Q: What is the target, and where does the binder sit on it?

A: It is a bacterial transcriptional regulator of the MerR family. The binder, a nanobody, is modelled against a helical surface that mixes charged and hydrophobic side chains, and against a proline-rich stretch near the C-terminus.

Q: Here is the target sequence: MRTSDILKKLNIPRHKLYYLEQKGYIKPKRIPMGELEAREYSDEEFRKLELIWKYLQSGFKHKIAYEKAMEEMESPKLKLDPQPQKTGPTESKT

And here is the starting nanobody: EVQLVESGGGLVQPGGSLRLSCAASGFTFNNYAMSWVRQAPGKGLEWVSYISLYGVYTNYADSVKGRFTISRDNSKNTLYLQMNSLRAEDTASYYCARATFGGRRYDVWGQGTLVTVSS

This is the structural model for those sequences.
């Protein structure tokens, strides 16, 4: 996924994306393209970026947004513990 | 009102295919990761698949990897599960679930749609 795809899909301003890379929070692969260089984002790097952007849009500062995104990425498989909800399934009775 | 509504379940023979849909309403769909979770008759909940906010990252339980495909269309507020090469052990109620904003548990569930794989 290239920079243009990132900007279009997330609607993130270019300067905010550049800042995240400059701080080392996002590390796209740099690919030579003749006299130019392209950035390529893996699916995992994009997932990190979308989580950081979510927390930034919620009002967290960059360092905190990054830390929360990294915490969330540690386990993509969520716990299925019962939670107090108005709707939804409870744990199975076997 | 925050709501998830599954559809597309039914009776299918082994080796068959089904496509499940989950319609979301009442919240900003692309702010939440989503999962499919299933419950076989008389069994506990089993996580099936996960999809990230914009659908770029996906993950699967080993038991369904290569046979099931999760996808989402954020413009239609809809989550999908394509199930191919169905087996008797895939018989279950299938639920779509919204991960919390922090991504640590599921806080909104649909009513479920029953998939029965039987000859």
């Amino acid at each position: 996924m290239r920079t243009s795809d990132i900007l279009k899909k997330l609607n993130i301003p270019r300067h905010k994306l550049y800042y995240l890379e400059q701080k080392g929070y996002i590390k796209p692969k740099r690919i030579p393209m003749g006299e130019l260089e392209a950035r390529e984002y893996s699916d995992e790097e994009f997932r990190k970026l979308e989580l950081i952007w979510k927390y930034l849009q919620s009002g967290f500062k960059h360092k905190i947004a990054y830390e929360k995104a990294m915490e969330e990425m540690e386990s993509p498989k969520l716990k299925l513990d019962p939670q107090p909800q108005k709707t939804g399934p409870t744990e199975s009775k076997t | 009102e925050v709501q998830l509504v599954e559809s597309g379940g039914g009776l299918v023979q082994p080796g068959g295919s089904l496509r499940l849909s989950c319609a979301a309403s009442g919240f900003t769909f692309n702010n939440y990761a989503m999962s499919w979770v299933r419950q076989a008759p008389g069994k506990g909940l089993e996580w099936v698949s996960y999809i990230s906010l914009y659908g770029v990252y996906t993950n699967y339980a080993d038991s369904v990897k290569g046979r099931f495909t999760i996808s989402r269309d954020n413009s239609k507020n809809t989550l999908y599960l394509q199930m191919n090469s169905l087996r008797a052990e895939d018989t279950a109620s299938y639920y779509c679930a919204r991960a919390t904003f922090g991504g640590r548990r599921y806080d909104v569930w649909g009513q479920g749609t029953l998939v029965t794989v039987s000859s």

How do they meet?

A: Numbering runs sequentially along each chain, with no antibody scheme. In the binder's CDR2, Leu53, Tyr54 and Val56 cover the area around target Phe46 and Glu50. In CDR3, Phe101 lies against target Lys54, Arg104 pairs with target Glu71, and Tyr106 rests on target Leu78 and Leu80. All structures and outcomes here are computed, with no experimental confirmation.

Q: The first candidate changes binder leucine 53 to phenylalanine and alanine 99 to glutamate. In brief, what is the consequence for binding?

A: A steep predicted decline. Leu53 lay against target Glu50 and Lys54, and Ala99 grazed target Leu78. The candidate cannot be placed reliably, so there are no new contacts to show which mutation is responsible. The start remains the running best.

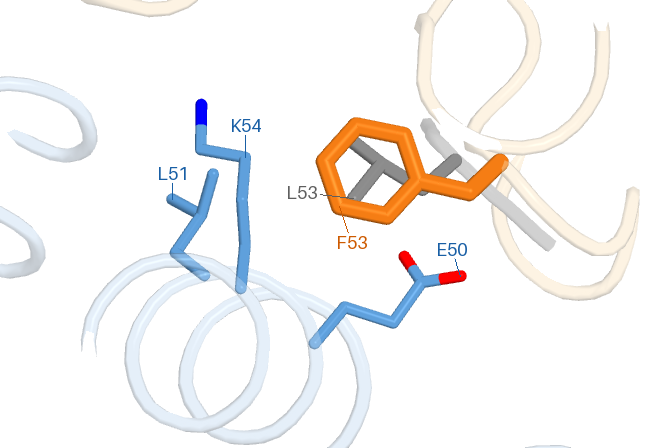
Leucine 53 to phenylalanine, with the old side chain gray, the new one orange, and target Glu50, Leu51 and Lys54 blue. Here and below, any dashes link polar atoms that lie close in one sampled model; a bond that most other predictions lack is treated as absent in the text.

Q: What is your verdict on phenylalanine 101 to leucine with arginine 104 to tyrosine: a help, a hindrance, or neither?

A: A major predicted hindrance, with no dependable binding arrangement. Phe101 covered target Lys54, Tyr55 and Ser58, and Arg104 formed a salt bridge with target Glu71. Losing either the ring or the charge could be costly.

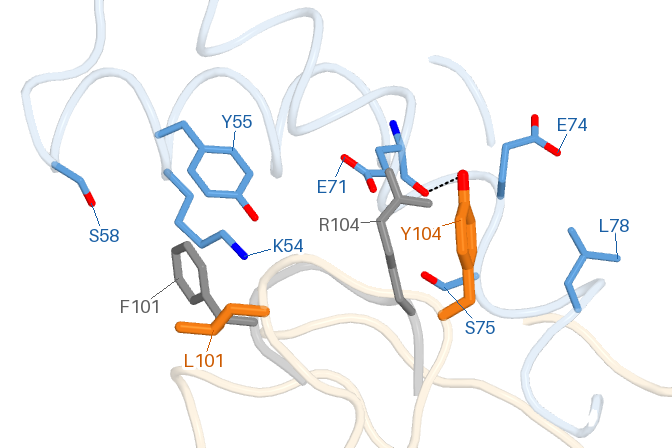
Arginine 104 to tyrosine and phenylalanine 101 to leucine, with target Lys54, Tyr55, Ser58 and Glu71.

Q: What is the net effect of asparagine 31 to tryptophan with glycine 102 to threonine?

A: A net gain in predicted binding, and both enter the running best. Trp31 brushes target Gln57 as well as Lys54, which asparagine already reached. Thr102, like glycine, only skims target Tyr55 and Glu72. Such light contacts do not explain the gain.

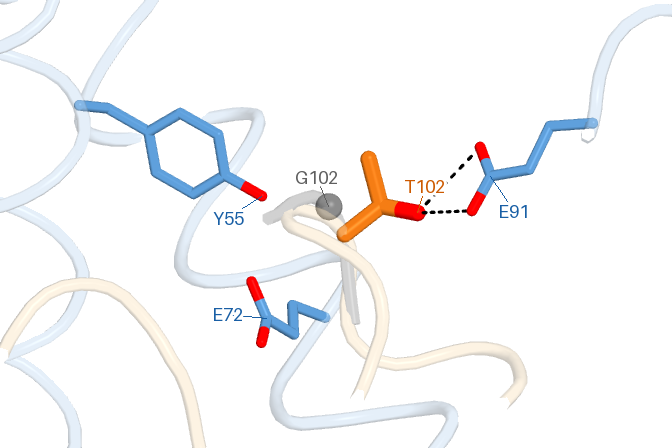
Glycine 102 to threonine, with target Tyr55, Glu72 and Glu91.

Q: How would you sum up tryptophan 31 to lysine with glycine 103 to asparagine?

A: A sharp predicted decline, without a reliable placement. Lysine might be repelled by target Lys54. Gly103 sat lightly against target Glu72 and Leu78, where a side chain may not fit. Neither mutation is kept.

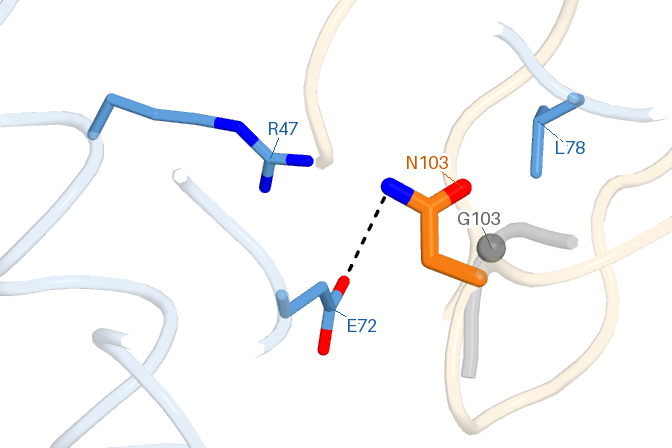
Glycine 103 to asparagine, with target Arg47, Glu72 and Leu78.

Q: Do arginine 105 to leucine and valine 108 to glycine help or hinder?

A: They hinder predicted binding. Arg105 had a salt bridge to target Asp81, whereas leucine merely grazes target Leu78. Binder position 108 has no lasting contact either way. The lost charge pair may matter, though glycine could also loosen the loop's base.

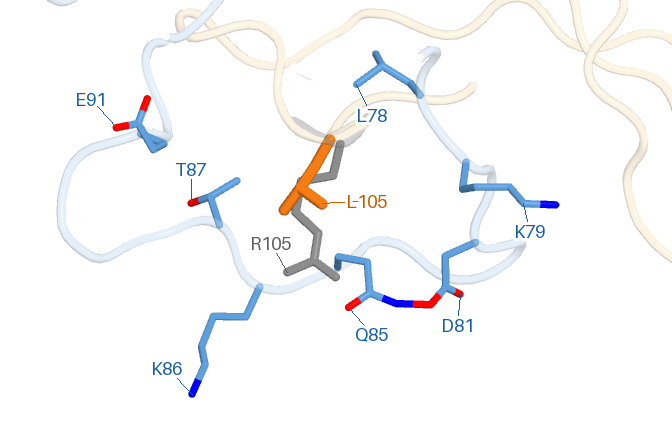
Arginine 105 to leucine, with target Leu78, Lys79 and Asp81.

Q: What is the net effect when the running best takes threonine 100 to aspartate?

A: A computed gain, so Asp100 is carried forward. Neither residue holds a steady contact with the target, and binder Tyr57 loses its packing against target Arg47. The contacts leave this gain unexplained.

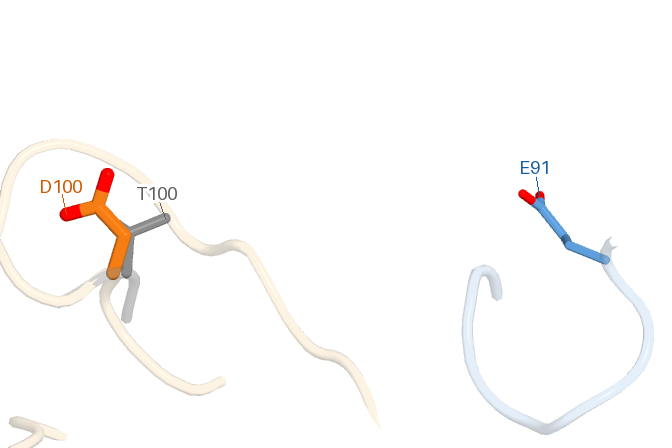
Threonine 100 to aspartate, with target Glu91.

Q: Briefly, what follows from tryptophan 31 to asparagine?

A: A predicted decline, so Trp31 stays. In the running best, its ring now lies against target Lys54, Gln57 and Ser58, while asparagine hardly reaches Lys54. The broad ring probably covers this helix better, and new contacts from binder Tyr50 and Tyr57 to target Arg47 do not compensate.

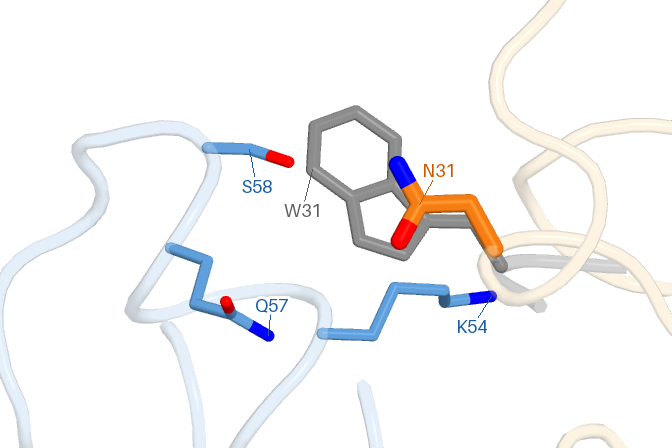
Tryptophan 31 to asparagine, with target Lys54, Gln57 and Ser58.

Q: And your verdict on tryptophan 31 to asparagine with alanine 33 to tyrosine?

A: A large predicted hindrance. Unlike alanine, Tyr33 hydrogen-bonds to target Arg47 and Glu50, but the tryptophan packing disappears. The binder also shifts, taking its Val37 and Leu45 off target Leu80. The drop exceeds that for Asn31 alone, suggesting that the added bulk costs more than the hydrogen bonds return.

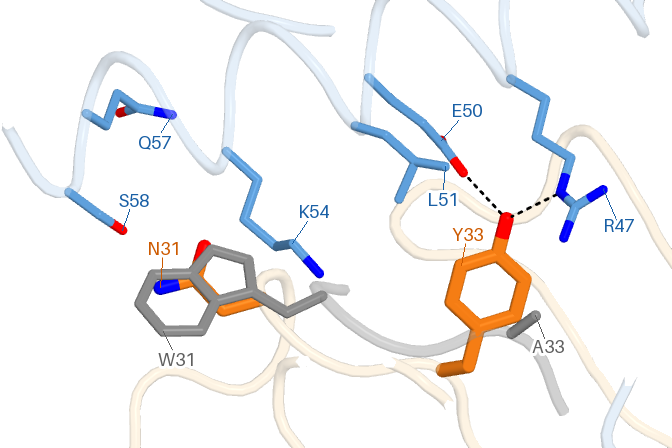
Tryptophan 31 to asparagine and alanine 33 to tyrosine, with target Arg47, Glu50, Lys54 and Gln57.

Q: Where does tyrosine 106 to leucine leave binding on balance?

A: At a predicted loss. Tyr106 spread over target Leu78, Lys79 and Leu80. Leucine instead makes a backbone-to-backbone hydrogen bond with Lys79, and binder Arg105 gains a salt bridge to target Asp81. The ring's packing appears to be worth more.

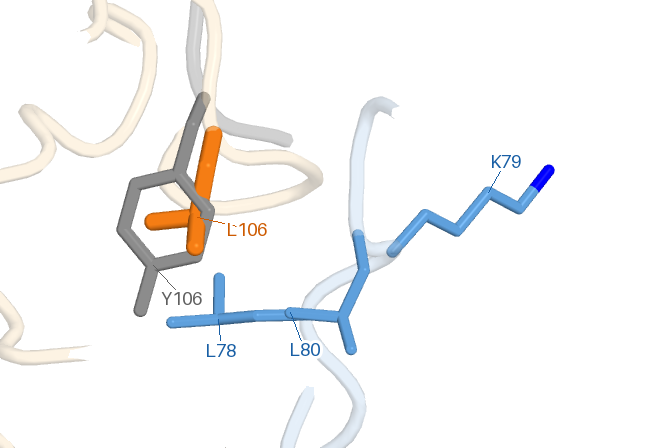
Tyrosine 106 to leucine, with target Leu78, Lys79 and Leu80.

Q: What about tyrosine 54 to phenylalanine with tyrosine 106 to phenylalanine?

A: A modelled decline. Phe54 keeps the packing against target Lys9, Leu10, Phe46 and Glu50, and adds a backbone hydrogen bond to Glu50. Phe106 keeps target Leu78 and Leu80 but loses Lys79. At least one hydroxyl seems useful, but this pair cannot show which.

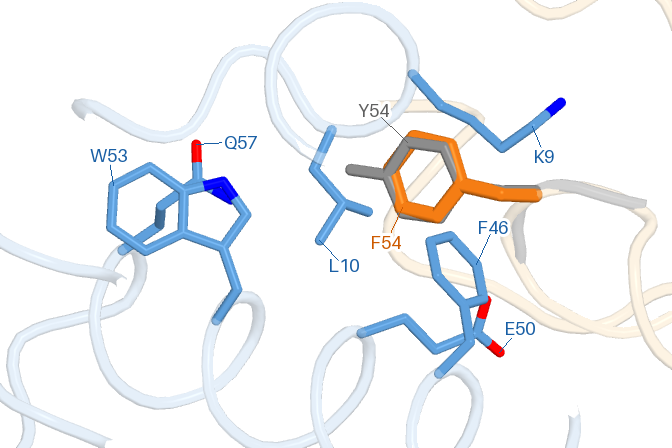
Tyrosine 54 to phenylalanine, with target Lys9, Leu10, Phe46 and Glu50.

Q: Is tryptophan 31 to asparagine with alanine 99 to glutamate a help, a hindrance, or neither?

A: A predicted hindrance. The tryptophan packing goes again. Glu99 keeps alanine's contact with target Leu78 but brings a negative charge close to target Glu72. Repulsion is plausible, although Asn31 alone already does worse than the running best.

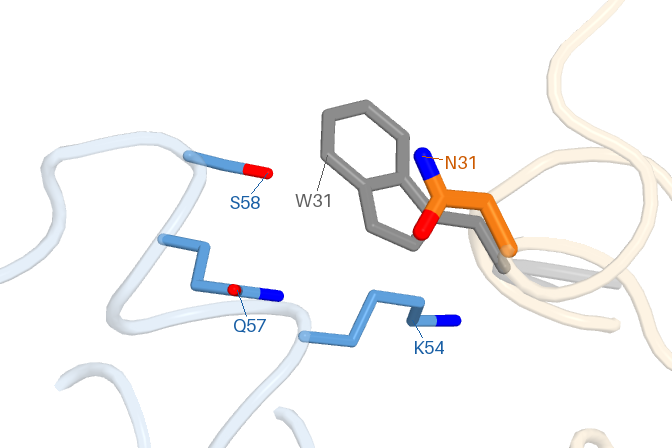
Tryptophan 31 to asparagine, beside target Lys54, Gln57 and Ser58.

Q: What is the net result of tyrosine 54 to tryptophan with phenylalanine 101 to methionine?

A: A heavy predicted loss, with no trustworthy model of the complex. Tyr54 fitted among target Lys9, Leu10, Phe46 and Glu50, where tryptophan may be too large. Flexible methionine may also be a poor substitute for a flat ring against target Lys54 and Tyr55.

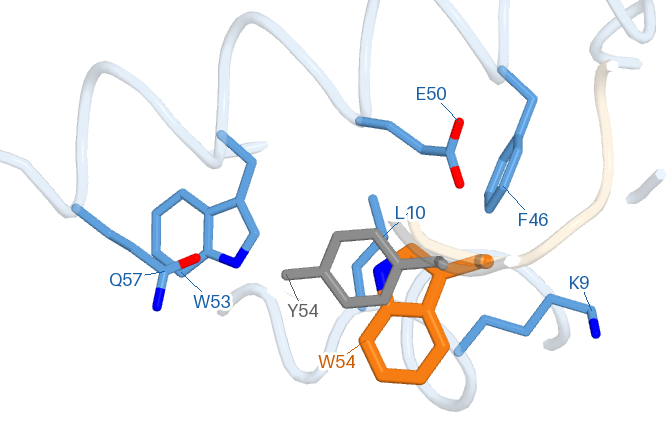
Tyrosine 54 to tryptophan, with target Lys9, Leu10, Phe46 and Glu50.

Q: What is the short answer on alanine 99 to arginine with tyrosine 106 to phenylalanine?

A: A decline in predicted binding. Arg99 keeps the contact with target Leu78 and hydrogen-bonds to the backbone of target Ser75 and Pro76. However, the binder shifts, and Phe106 only skims target Leu80. The long arginine may be displacing the ring from its resting place.

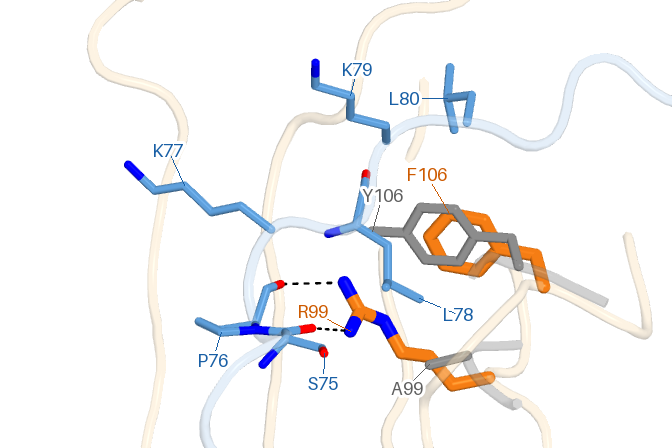
Tyrosine 106 to phenylalanine and alanine 99 to arginine, with target Ser75 through Leu80.

Q: How do you judge asparagine 30 to serine with tyrosine 57 to methionine: help or hindrance?

A: A predicted help, and both join the running best. Tyr57 had no lasting contact, whereas Met57 lies against target Arg47, perhaps because a flexible chain suits arginine's hydrocarbon stem. Binder position 30 stays off the target, but its share cannot be separated.

The binder also resettles. Its Trp47, Asn59 and Trp109 gain target Pro82, Leu80 and Pro89 respectively, while its Val37 and Leu45 leave Leu80.

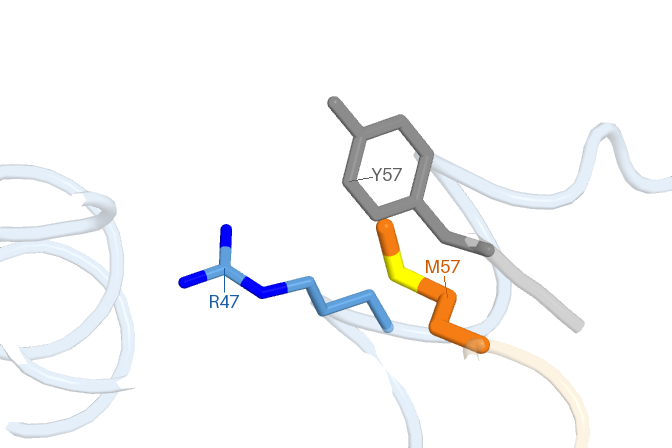
Tyrosine 57 to methionine, with target Arg47.

Q: What is the net effect of glycine 103 to asparagine by itself?

A: A large predicted loss, and the binder can no longer be placed with confidence. Gly103 made only glancing contact with target Glu72 and Leu78, so the loop probably needs its small size or backbone freedom. This mutation may also account for the earlier loss alongside Lys31.

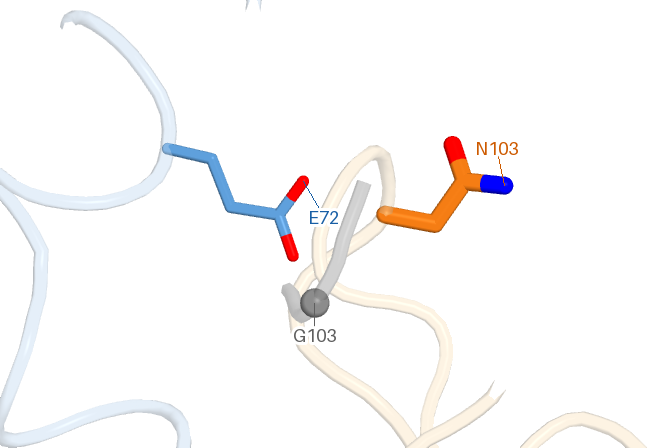
Glycine 103 to asparagine, laid onto the earlier design's pose, with target Glu72.

Q: Put briefly, what does tyrosine 54 to glutamine do?

A: It lowers predicted binding. Glutamine still meets target Leu10, Phe46 and Glu50, with a backbone hydrogen bond to the last, but loses Lys9. The binder shifts, gaining hydrogen bonds elsewhere while its Trp47 and Asn59 leave target Pro82 and Leu80. A ring seems to fill this partly hydrophobic patch better.

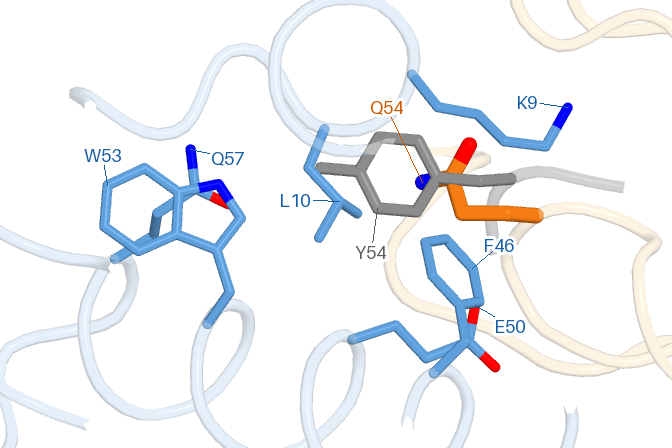
Tyrosine 54 to glutamine, with target Lys9, Leu10, Phe46 and Glu50.

Q: On the present running best, does tryptophan 31 to asparagine help or hinder?

A: It is predicted to hinder. Asparagine rests against target Lys54 but gives up Gln57 and Ser58, and the binder shifts. That supports the value of a broad ring here in a second background.

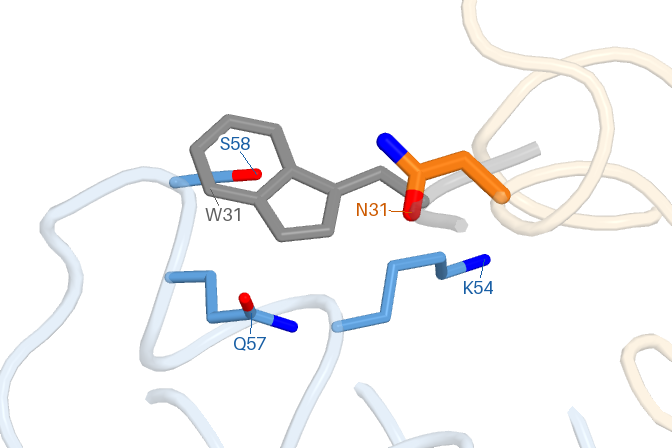
Tryptophan 31 to asparagine, near target Lys54, Gln57 and Ser58.

Q: What is the net effect of tryptophan 31 to aspartate with threonine 102 to glycine?

A: A severe predicted loss, with no reliable placement. Aspartate cannot supply the ring's surface, even if its charge might suit target Lys54. Thr102 only brushed target Lys54, Tyr55 and Glu72, but glycine could make the loop floppier. Neither mutation is kept.

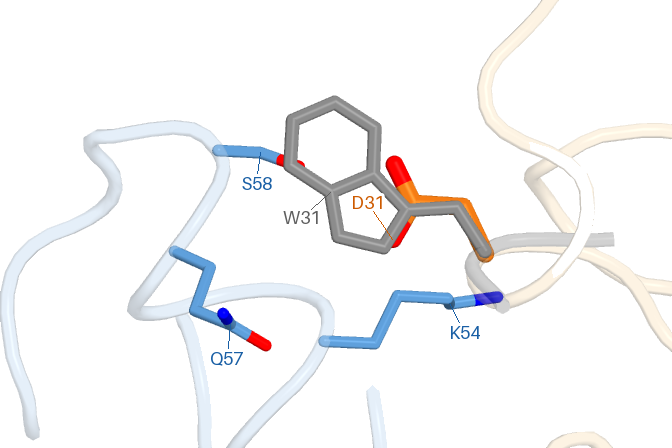
Tryptophan 31 to aspartate, with target Lys54, Gln57 and Ser58.

Q: Which design comes out best overall?

A: The one combining asparagine 30 to serine, asparagine 31 to tryptophan, tyrosine 57 to methionine, threonine 100 to aspartate and glycine 102 to threonine. Its predicted binding is far better than the start's, and its interface is modelled with confidence.

Its sequence is: EVQLVESGGGLVQPGGSLRLSCAASGFTFSWYAMSWVRQAPGKGLEWVSYISLYGVMTNYADSVKGRFTISRDNSKNTLYLQMNSLRAEDTASYYCARADFTGRRYDVWGQGTLVTVSS

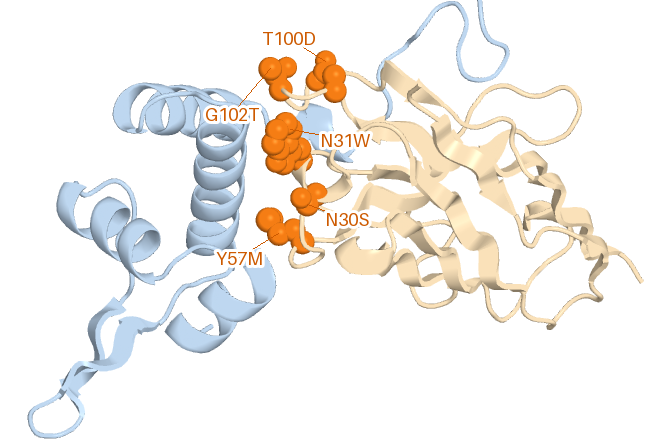
The whole final complex, with the target pale blue, the binder pale orange, and side chains that differ from the start as orange spheres.

Q: So what does this target want from a binder?

A: The predictions favor broad rings against its helices. Binder Trp31 and Phe101 cover the area around target Lys54 and Ser58, while binder Tyr54, flanked by Leu53 and Val56, fills the patch by target Leu10 and Phe46. Binder Tyr106 and framework aromatics hold the C-terminal stretch, with Tyr106 ending up against target Pro82. Single mutations support the rings at binder positions 31, 54 and 106, as well as Asp100 and Gly103, which contribute little direct contact.

The evidence for binder Phe101, for Met57 against target Arg47 and for the charge of Arg104 against target Glu71 comes from paired mutations, so it is less certain.

The predictions disfavor replacing those rings with smaller side chains or putting asparagine at binder position 103. More tentatively, they disfavor bulk at binder position 33 and long charged residues at 99. New hydrogen bonds repeatedly fail to make up for lost packing.